Scientist: What is the target?

Colleague: It is a DUF1292 domain-containing protein from Vallitalea, or possibly one domain of it. The site combines a helical surface with nearby strands and acidic loops, and the binder is a nanobody.

Scientist: The target sequence is METIVFTFEETGEDVEFAILSSLEYEEETYLLAVEKDELELDDMTAYVLKAISLDGEDVIYEIVDDDDELLPVSEKLMDLVEDIDIDM

The starting nanobody is QVQLVESGGGSVQAGGSLRLSCAASGQIDYIYVLGWFRQAPGKEREGVAALKRSDGSTYYADSVKGRFTVSLDNAKNTVYLQMNSLKPEDTALYYCAAAELGKLTSRGSVKWDYWGQGTQVTVSA

Predicted structure:
Amino acid sequence: METIVFTFEETGEDVEFAILSSLEYEEETYLLAVEKDELELDDMTAYVLKAISLDGEDVIYEIVDDDDELLPVSEKLMDLVEDIDIDM
Amino acid sequence: QVQLVESGGGSVQAGGSLRLSCAASGQIDYIYVLGWFRQAPGKEREGVAALKRSDGSTYYADSVKGRFTVSLDNAKNTVYLQMNSLKPEDTALYYCAAAELGKLTSRGSVKWDYWGQGTQVTVSA
Repeated sequence: METIVFTFEETGEDVEFAILSSLEYEEETYLLAVEKDELELDDMTAYVLKAISLDGEDVIYEIVDDDDELLPVSEKLMDLVEDIDIDM
Repeated sequence: QVQLVESGGGSVQAGGSLRLSCAASGQIDYIYVLGWFRQAPGKEREGVAALKRSDGSTYYADSVKGRFTVSLDNAKNTVYLQMNSLKPEDTALYYCAAAELGKLTSRGSVKWDYWGQGTQVTVSA
């Protein structure tokens, strides 16, 4: 299971995310990710992380919160989750 | 917030047909999957049919395959359940439900957080 550490700018808190899927769309790289601590909970909220490259070797991510970008990207990322089950 | 309102329930003889409707309103752009569940007296609630909004994929319980069809009218934000060849065993309270983008269970399933109040279907022999 791939993980990354994301630092929230407002709190300075480091949070480990598990990556559920990834997507290259309109020349941007996006990840669908959940907090690793939530993997054992029955109520996980996924975030969309967008890659911001500063110098080509370091990749910084930011959380996407604009609906015009978030909705189409999250839909595509959810469809790419390999083990997602509709669970009727 | 998403609101779901079912309609179209009623009484019908075995072999008959009914069409259920579920109108969705509110923050509907966040809906990833729409579905139908049912619960008969004394039984656990069970999934009947579901439709993924992104590509129109449909999913059916084995007990209803070939008899029931789920569909979506995007212009009206209304999901339908066409029920044909109804049997007494289909008698139940039918619920519309919705799952949002980005909400998951720990087992990797969508989370069915929004529910209507249900519409009764009664099938007599």

Numbering is sequential along each chain, with no antibody scheme. How are substitutions judged?

Colleague: Their effects are inferred from how favorably a model views the interface, so structures and outcomes alike are computed rather than measured. Each design is compared with its parent, the best one so far.

Scientist: What happens with Y30D and V33P in the binder's CDR1, plus S106T in CDR3?

Colleague: A large predicted loss, with no reliable placement of the binder. In the parent, Tyr30 contacts the target's Asp67 and Leu71, Val33 meets its Ile86, and Ser106 hydrogen-bonds to its loop at Leu41 and Asp42. Any of the three substitutions could be responsible.

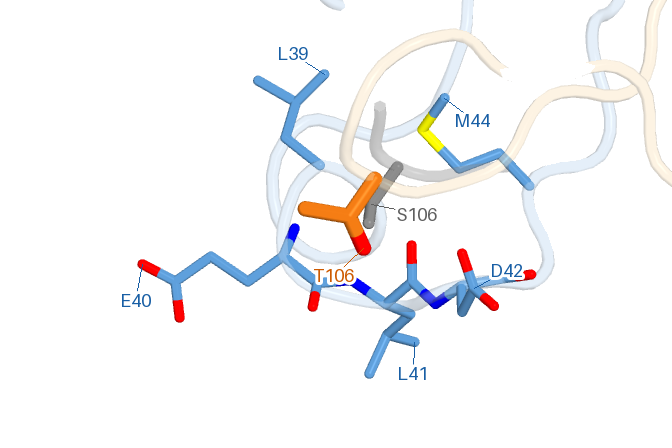
S106T is overlaid on the parent's pose near the target's Leu41 and Asp42, with the old side chain gray, the new one orange and target residues blue. These views use one predicted model apiece and draw its polar contacts as dashes; the discussion ignores those that don't recur across predictions.

Scientist: And Y30N alone?

Colleague: That brings a large predicted loss and leaves the pose uncertain. The binder's Tyr30 hydrogen-bonds to the target's Asp67 and lies against Leu71. Asparagine can form hydrogen bonds too, but probably cannot replace the ring's broad nonpolar surface.

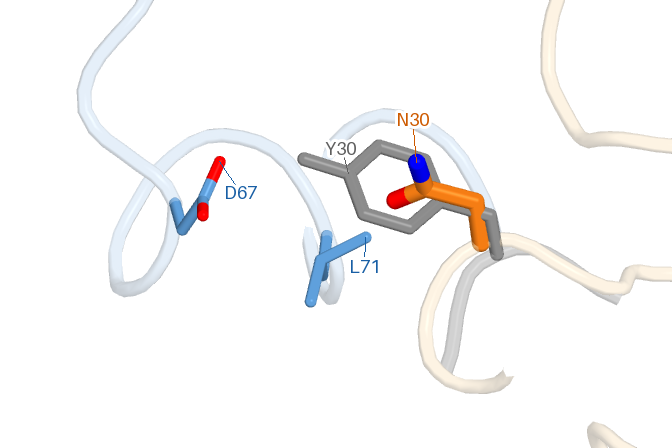
Y30N is shown with the target's Asp67 and Leu71.

Scientist: What about S54Y in CDR2?

Colleague: The prediction is a loss. The binder's Ser54 touches the target's Glu75 and hydrogen-bonds to Asp79. Tyrosine keeps only the Glu75 contact, presumably because its hydroxyl sits too far out to make the same bond.

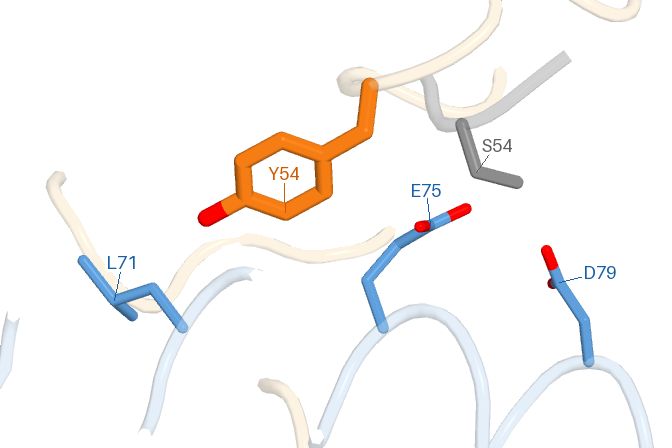
S54Y is shown with the target's Leu71, Glu75 and Asp79.

Scientist: How does R107N in CDR3 fare?

Colleague: It gives a predicted gain and becomes the parent. The binder's Arg107 only grazes the target's Asp42, and asparagine makes no lasting contact. The binder's Tyr59 also loses touch with the target's Met88, so the contacts do not explain the improvement.

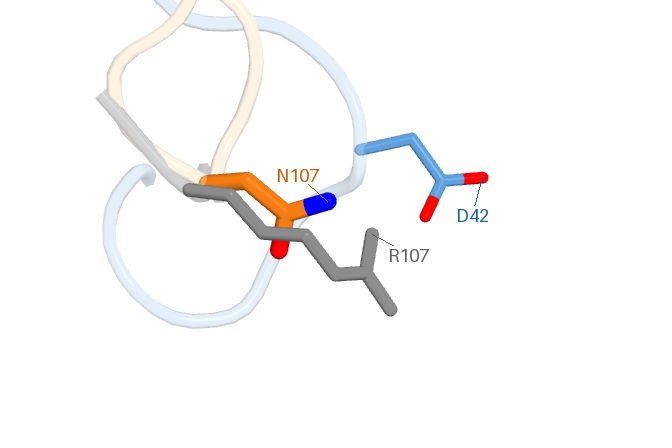
R107N is shown with the target's Asp42.

Scientist: What does L104E do in the same loop?

Colleague: It causes a large predicted loss, and no dependable pose emerges. The binder's Leu104 shares a backbone hydrogen bond with the target's Met44 and nestles against Met44 and Ile84. Glutamate would put a charge among those nonpolar side chains, on an already acidic protein, which is probably costly.

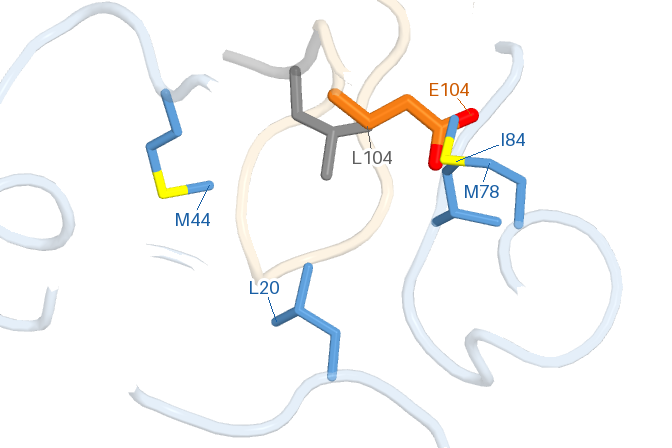
L104E is overlaid on the parent's pose near the target's Leu20, Met44, Met78 and Ile84.

Scientist: And V110I, further along CDR3?

Colleague: The prediction is essentially unchanged, so the parent stays. Isoleucine rests against the target's Ile86 as valine does, but backbone hydrogen bonds from binder positions 108 and 110 to the target's Asp85 disappear. The extra carbon brings no evident advantage.

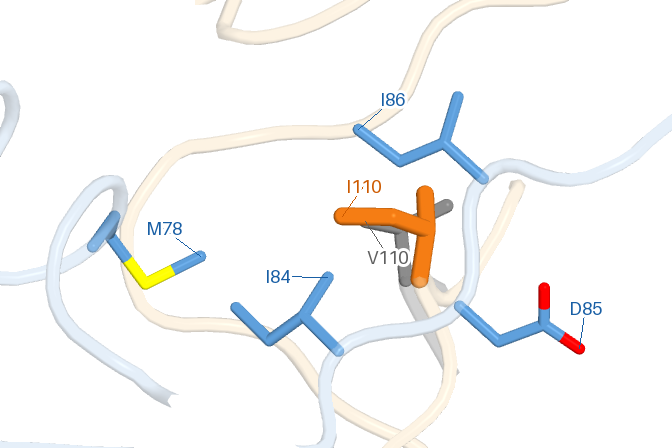
V110I is shown with the target's Ile84, Asp85 and Ile86.

Scientist: What about Y32G in CDR1?

Colleague: The predicted loss is large, and the binder's position becomes unclear. Its Tyr32 lies against the target's Met78 and hydrogen-bonds to Asp79. Glycine has no side chain for either job and may also loosen the loop.

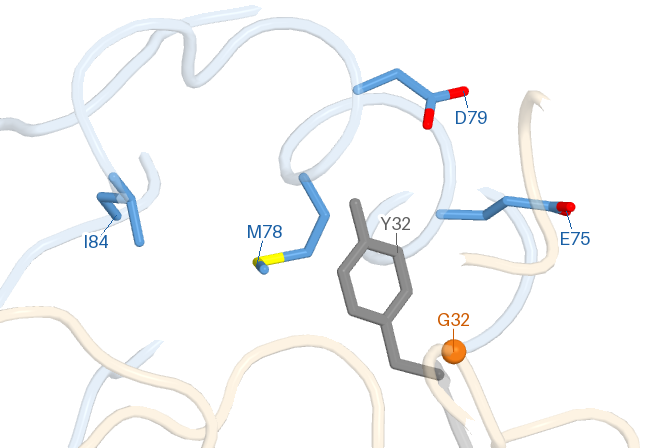
Y32G is shown with the target's Met78, Asp79 and Ile84.

Scientist: Suppose CDR3 takes L104V, T105I and K111P together.

Colleague: The result is a large predicted loss, without a trustworthy pose. In the parent, Leu104 contacts the target's Met44 and Ile84, Thr105 skims its Asp42 and Met44, and Lys111 forms a salt bridge with its Asp43. Valine has less reach, while proline removes a charge and constrains the backbone, but their effects cannot be separated from that of T105I.

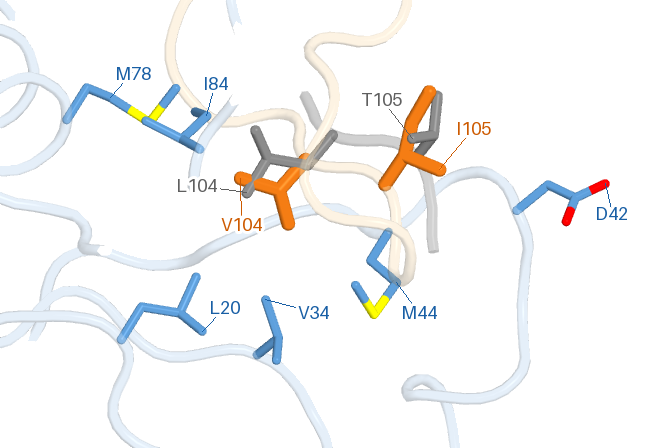
L104V and T105I are shown with the target's Asp42, Met44 and Ile84.

Scientist: How does S54Y fare in the parent carrying Asn107?

Colleague: It is a predicted loss here too. Tyrosine again touches the target's Glu75 but gives up the hydrogen bond to Asp79. Elsewhere, the binder's Leu104 reaches the target's Met78, while its Phe37 leaves Met88. The repetition suggests that serine's short reach suits this spot.

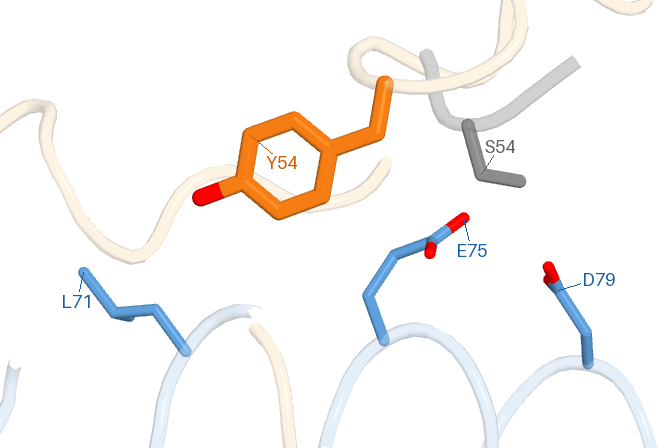
S54Y is shown with the target's Glu75 and Asp79.

Scientist: What comes of K103R in CDR3?

Colleague: A predicted gain, and it is carried forward. The binder's Lys103 contacts and hydrogen-bonds to the target's Thr45. Arginine keeps that bond, adding a salt bridge with Asp43 and a hydrogen bond to the Met44 backbone. Its guanidinium group can serve several partners at once, which likely helps, though nearby contacts also rearrange.

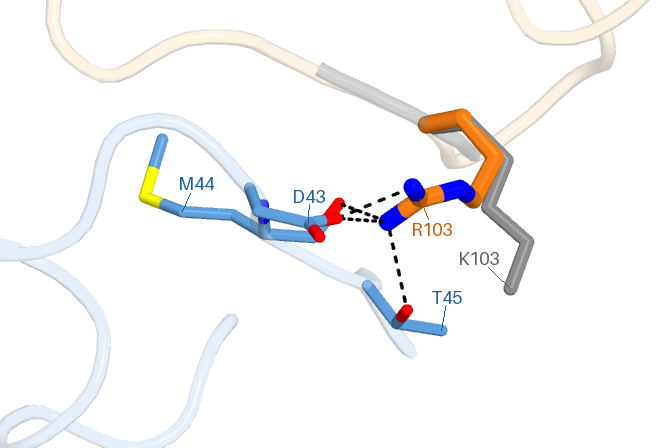
K103R is shown with the target's Asp43, Met44 and Thr45.

Scientist: And T105R, G108L and W112Y, all in CDR3?

Colleague: Together they yield a predicted gain and form the next parent. Where the binder's Gly108 just brushes the target's Asp83, leucine makes a backbone hydrogen bond with Asp85. The binder's Trp112 hardly reaches the target's Met88, whereas tyrosine hydrogen-bonds to the Ile86 backbone. Arginine at 105 touches the target's Asp42 more lightly than threonine does. The new bonds may secure the target's C-terminal stretch, but no single substitution can take the credit.

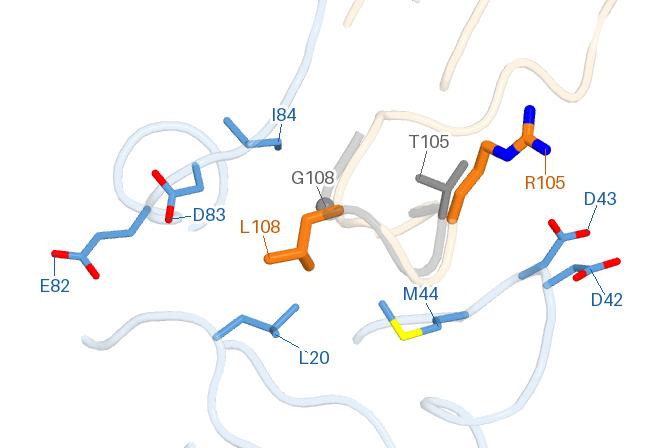
G108L and T105R are shown with the target's Leu20, Asp42, Met44 and Asp83.

Scientist: What about Y59W in CDR2 with R103T and S106Y in CDR3?

Colleague: That combination suffers a large predicted loss. Tryptophan extends the binder's contact at 59 from the target's Ile86 to Asp87 and Met88. However, threonine drops Arg103's bonds to the target's Asp43, Met44 and Thr45. Tyrosine at 106 keeps a backbone bond with the target's Asp42 but loses serine's bond to Leu41. Losing the arginine network is a plausible cause, though it is not isolated.

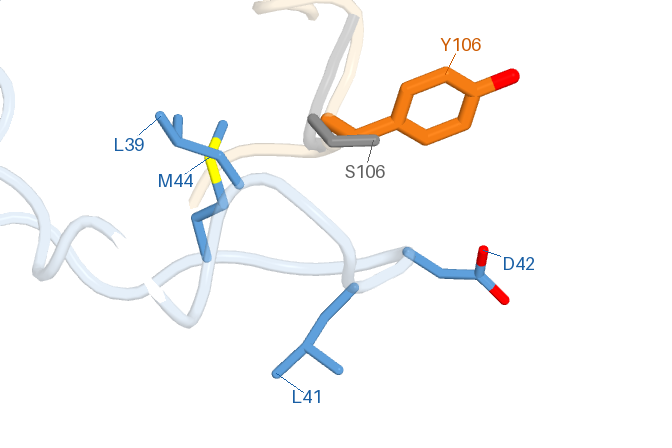
S106Y is shown with the target's Leu41, Asp42 and Met44.

Scientist: What does G102L in CDR3 do?

Colleague: It leaves the prediction about level and is not kept. Leucine preserves glycine's backbone hydrogen bond with the target's Ala46 and adds contact with Ala46 and Ser74. The pose shifts, though, and the binder's Val33 and Tyr59 lose the target's Ile86 as other contacts form with Ile84. These exchanges may cancel out.

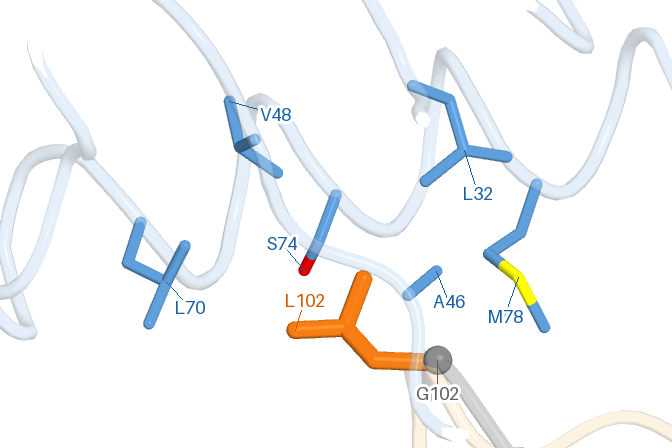
G102L is shown with the target's Ala46, Leu70 and Ser74.

Scientist: And V33I in CDR1?

Colleague: No appreciable change is predicted, and the parent stands. Valine and isoleucine both meet the target's Ile86, so either branched nonpolar side chain seems adequate. The binder's Asp55 also comes close to the target's Asp79, pairing like charges.

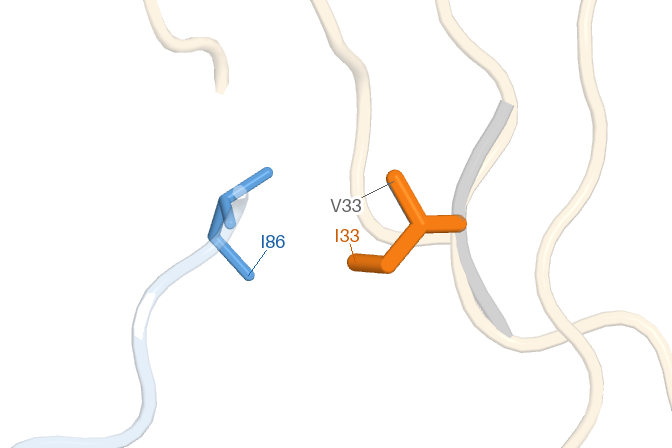
V33I is shown with the target's Ile86.

Scientist: What if V33I and G102L come together with S106R?

Colleague: This is a predicted gain, and all three enter the parent. The binder's Ile33 retains the target's Ile86, and Leu102 adds contacts with Ala46, Leu70 and Ser74. Serine at 106 hydrogen-bonds to the backbone of the target's Leu41 and Asp42; arginine holds Leu41 backbone to backbone, touches Glu40 and forms a salt bridge with Asp42. The binder's Arg105 now pairs with Asp42 too, although Leu104 loses the target's Met78 and Ile84. Since V33I and G102L are each neutral alone, added positive charge may matter, but so may the combination.

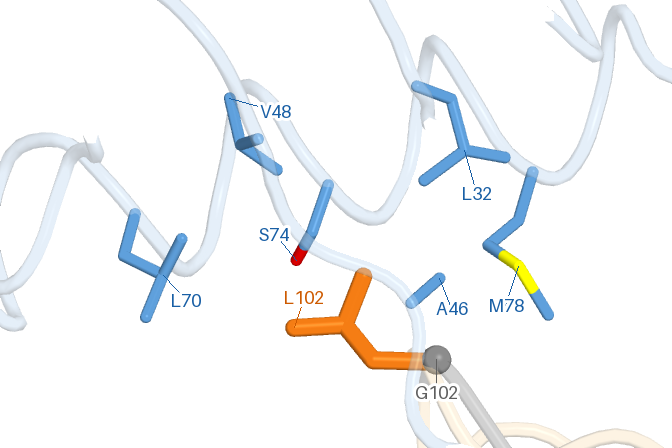
G102L is shown with the target's Ala46, Val48, Leu70 and Ser74.

Scientist: How about Y30L in CDR1 with L101G and R105D in CDR3?

Colleague: A large predicted loss follows. Leucine at 30 keeps the target's Leu70 and Leu71 but loses Asp67. Glycine at 101 gives up leucine's contact with the target's Glu75 and scarcely reaches Met78. Aspartate at 105 forfeits salt bridges with the target's Asp42 and Asp87, leaving a negative charge beside Asp42. Each could contribute.

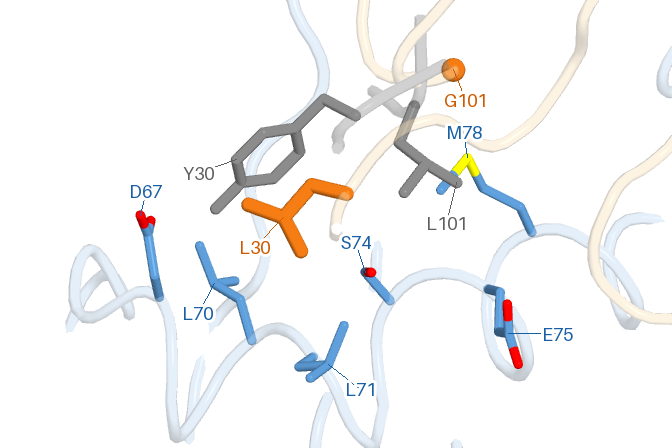
Y30L and L101G are shown with the target's Asp67, Leu71, Glu75 and Met78.

Scientist: What happens with A50V in CDR2?

Colleague: There is no clear predicted gain or loss, so alanine stays. Both side chains touch the target's Met88, but with valine the binder's framework residue Phe37 no longer does. The added bulk may simply trade one contact for another.

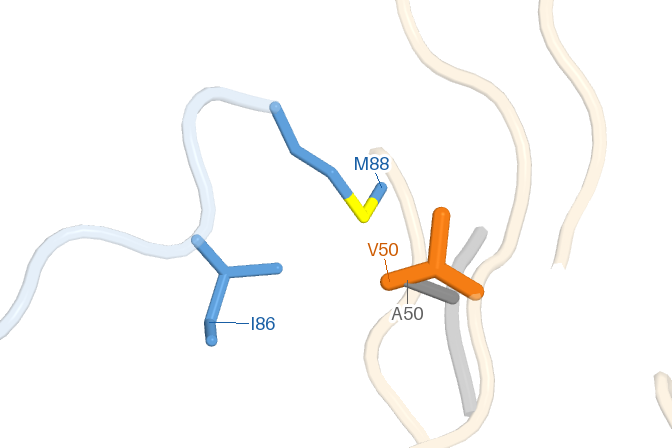
A50V is shown with the target's Ile86 and Met88.

Scientist: And Y30F in CDR1?

Colleague: It comes out about even in the prediction, and the parent is retained. Phenylalanine loses the hydrogen bond to the target's Asp67 but still covers Asp67, Leu70 and Leu71. Set beside the Y30N loss, this suggests that the ring matters more than the hydroxyl.

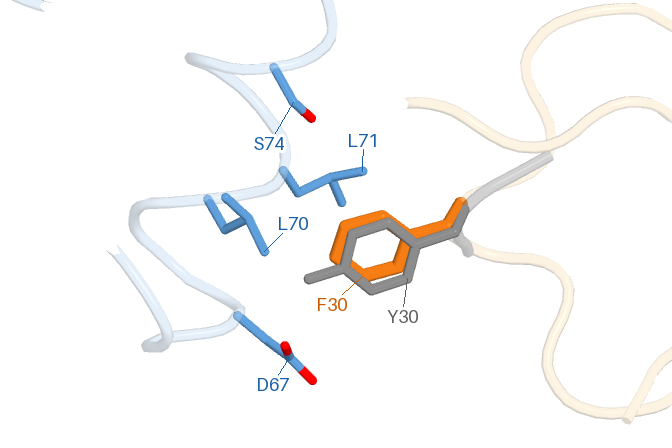
Y30F is shown with the target's Asp67, Leu70 and Leu71.

Scientist: Which design is best overall?

Colleague: The one carrying V33I, G102L, K103R, T105R, S106R, R107N, G108L and W112Y. It shows a large predicted gain over the start, with a confidently modelled interface, though real binding remains unknown.

Its sequence is QVQLVESGGGSVQAGGSLRLSCAASGQIDYIYILGWFRQAPGKEREGVAALKRSDGSTYYADSVKGRFTVSLDNAKNTVYLQMNSLKPEDTALYYCAAAELLRLRRNLSVKYDYWGQGTQVTVSA

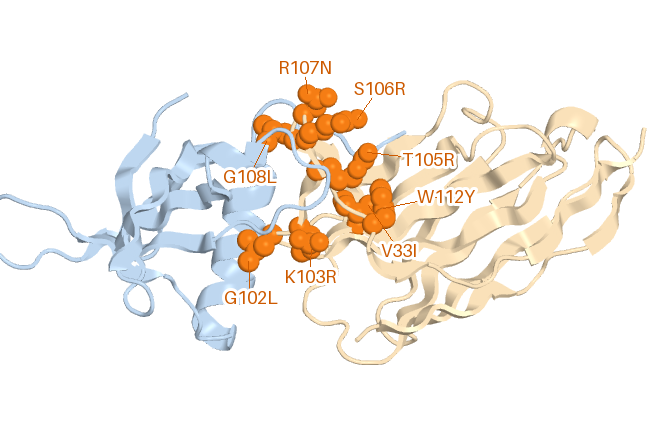
The final complex is shown with the target pale blue, the binder pale orange and the side chains that differ from the start as orange spheres.

Scientist: So what does this target want from a binder?

Colleague: Along the target's helical surface, the predictions favor an aromatic ring at binder position 30 against Leu71, tyrosine at 32 to meet Met78 and Asp79, and a small hydrogen-bonding serine at 54. They also favor leucine at 104 beside the target's Met44 and arginine at 103 to engage Asp43 through Thr45.

Arginines at binder positions 105 and 106 complement the target's Asp42, while Leu108 and Tyr112 bond to its backbone at Asp85 and Ile86, though these are favored only in combinations. Asparagine is preferred to arginine at 107, so positive charge does not help everywhere. Modest nonpolar side chains suffice at 33, 50 and 110, facing the target's Ile86 and Met88.

The predictions argue against a small polar residue at binder position 30, glycine at 32, tyrosine at 54 and a negative charge at 104. Less directly, they discourage removing the arginines that face the target's acidic loop.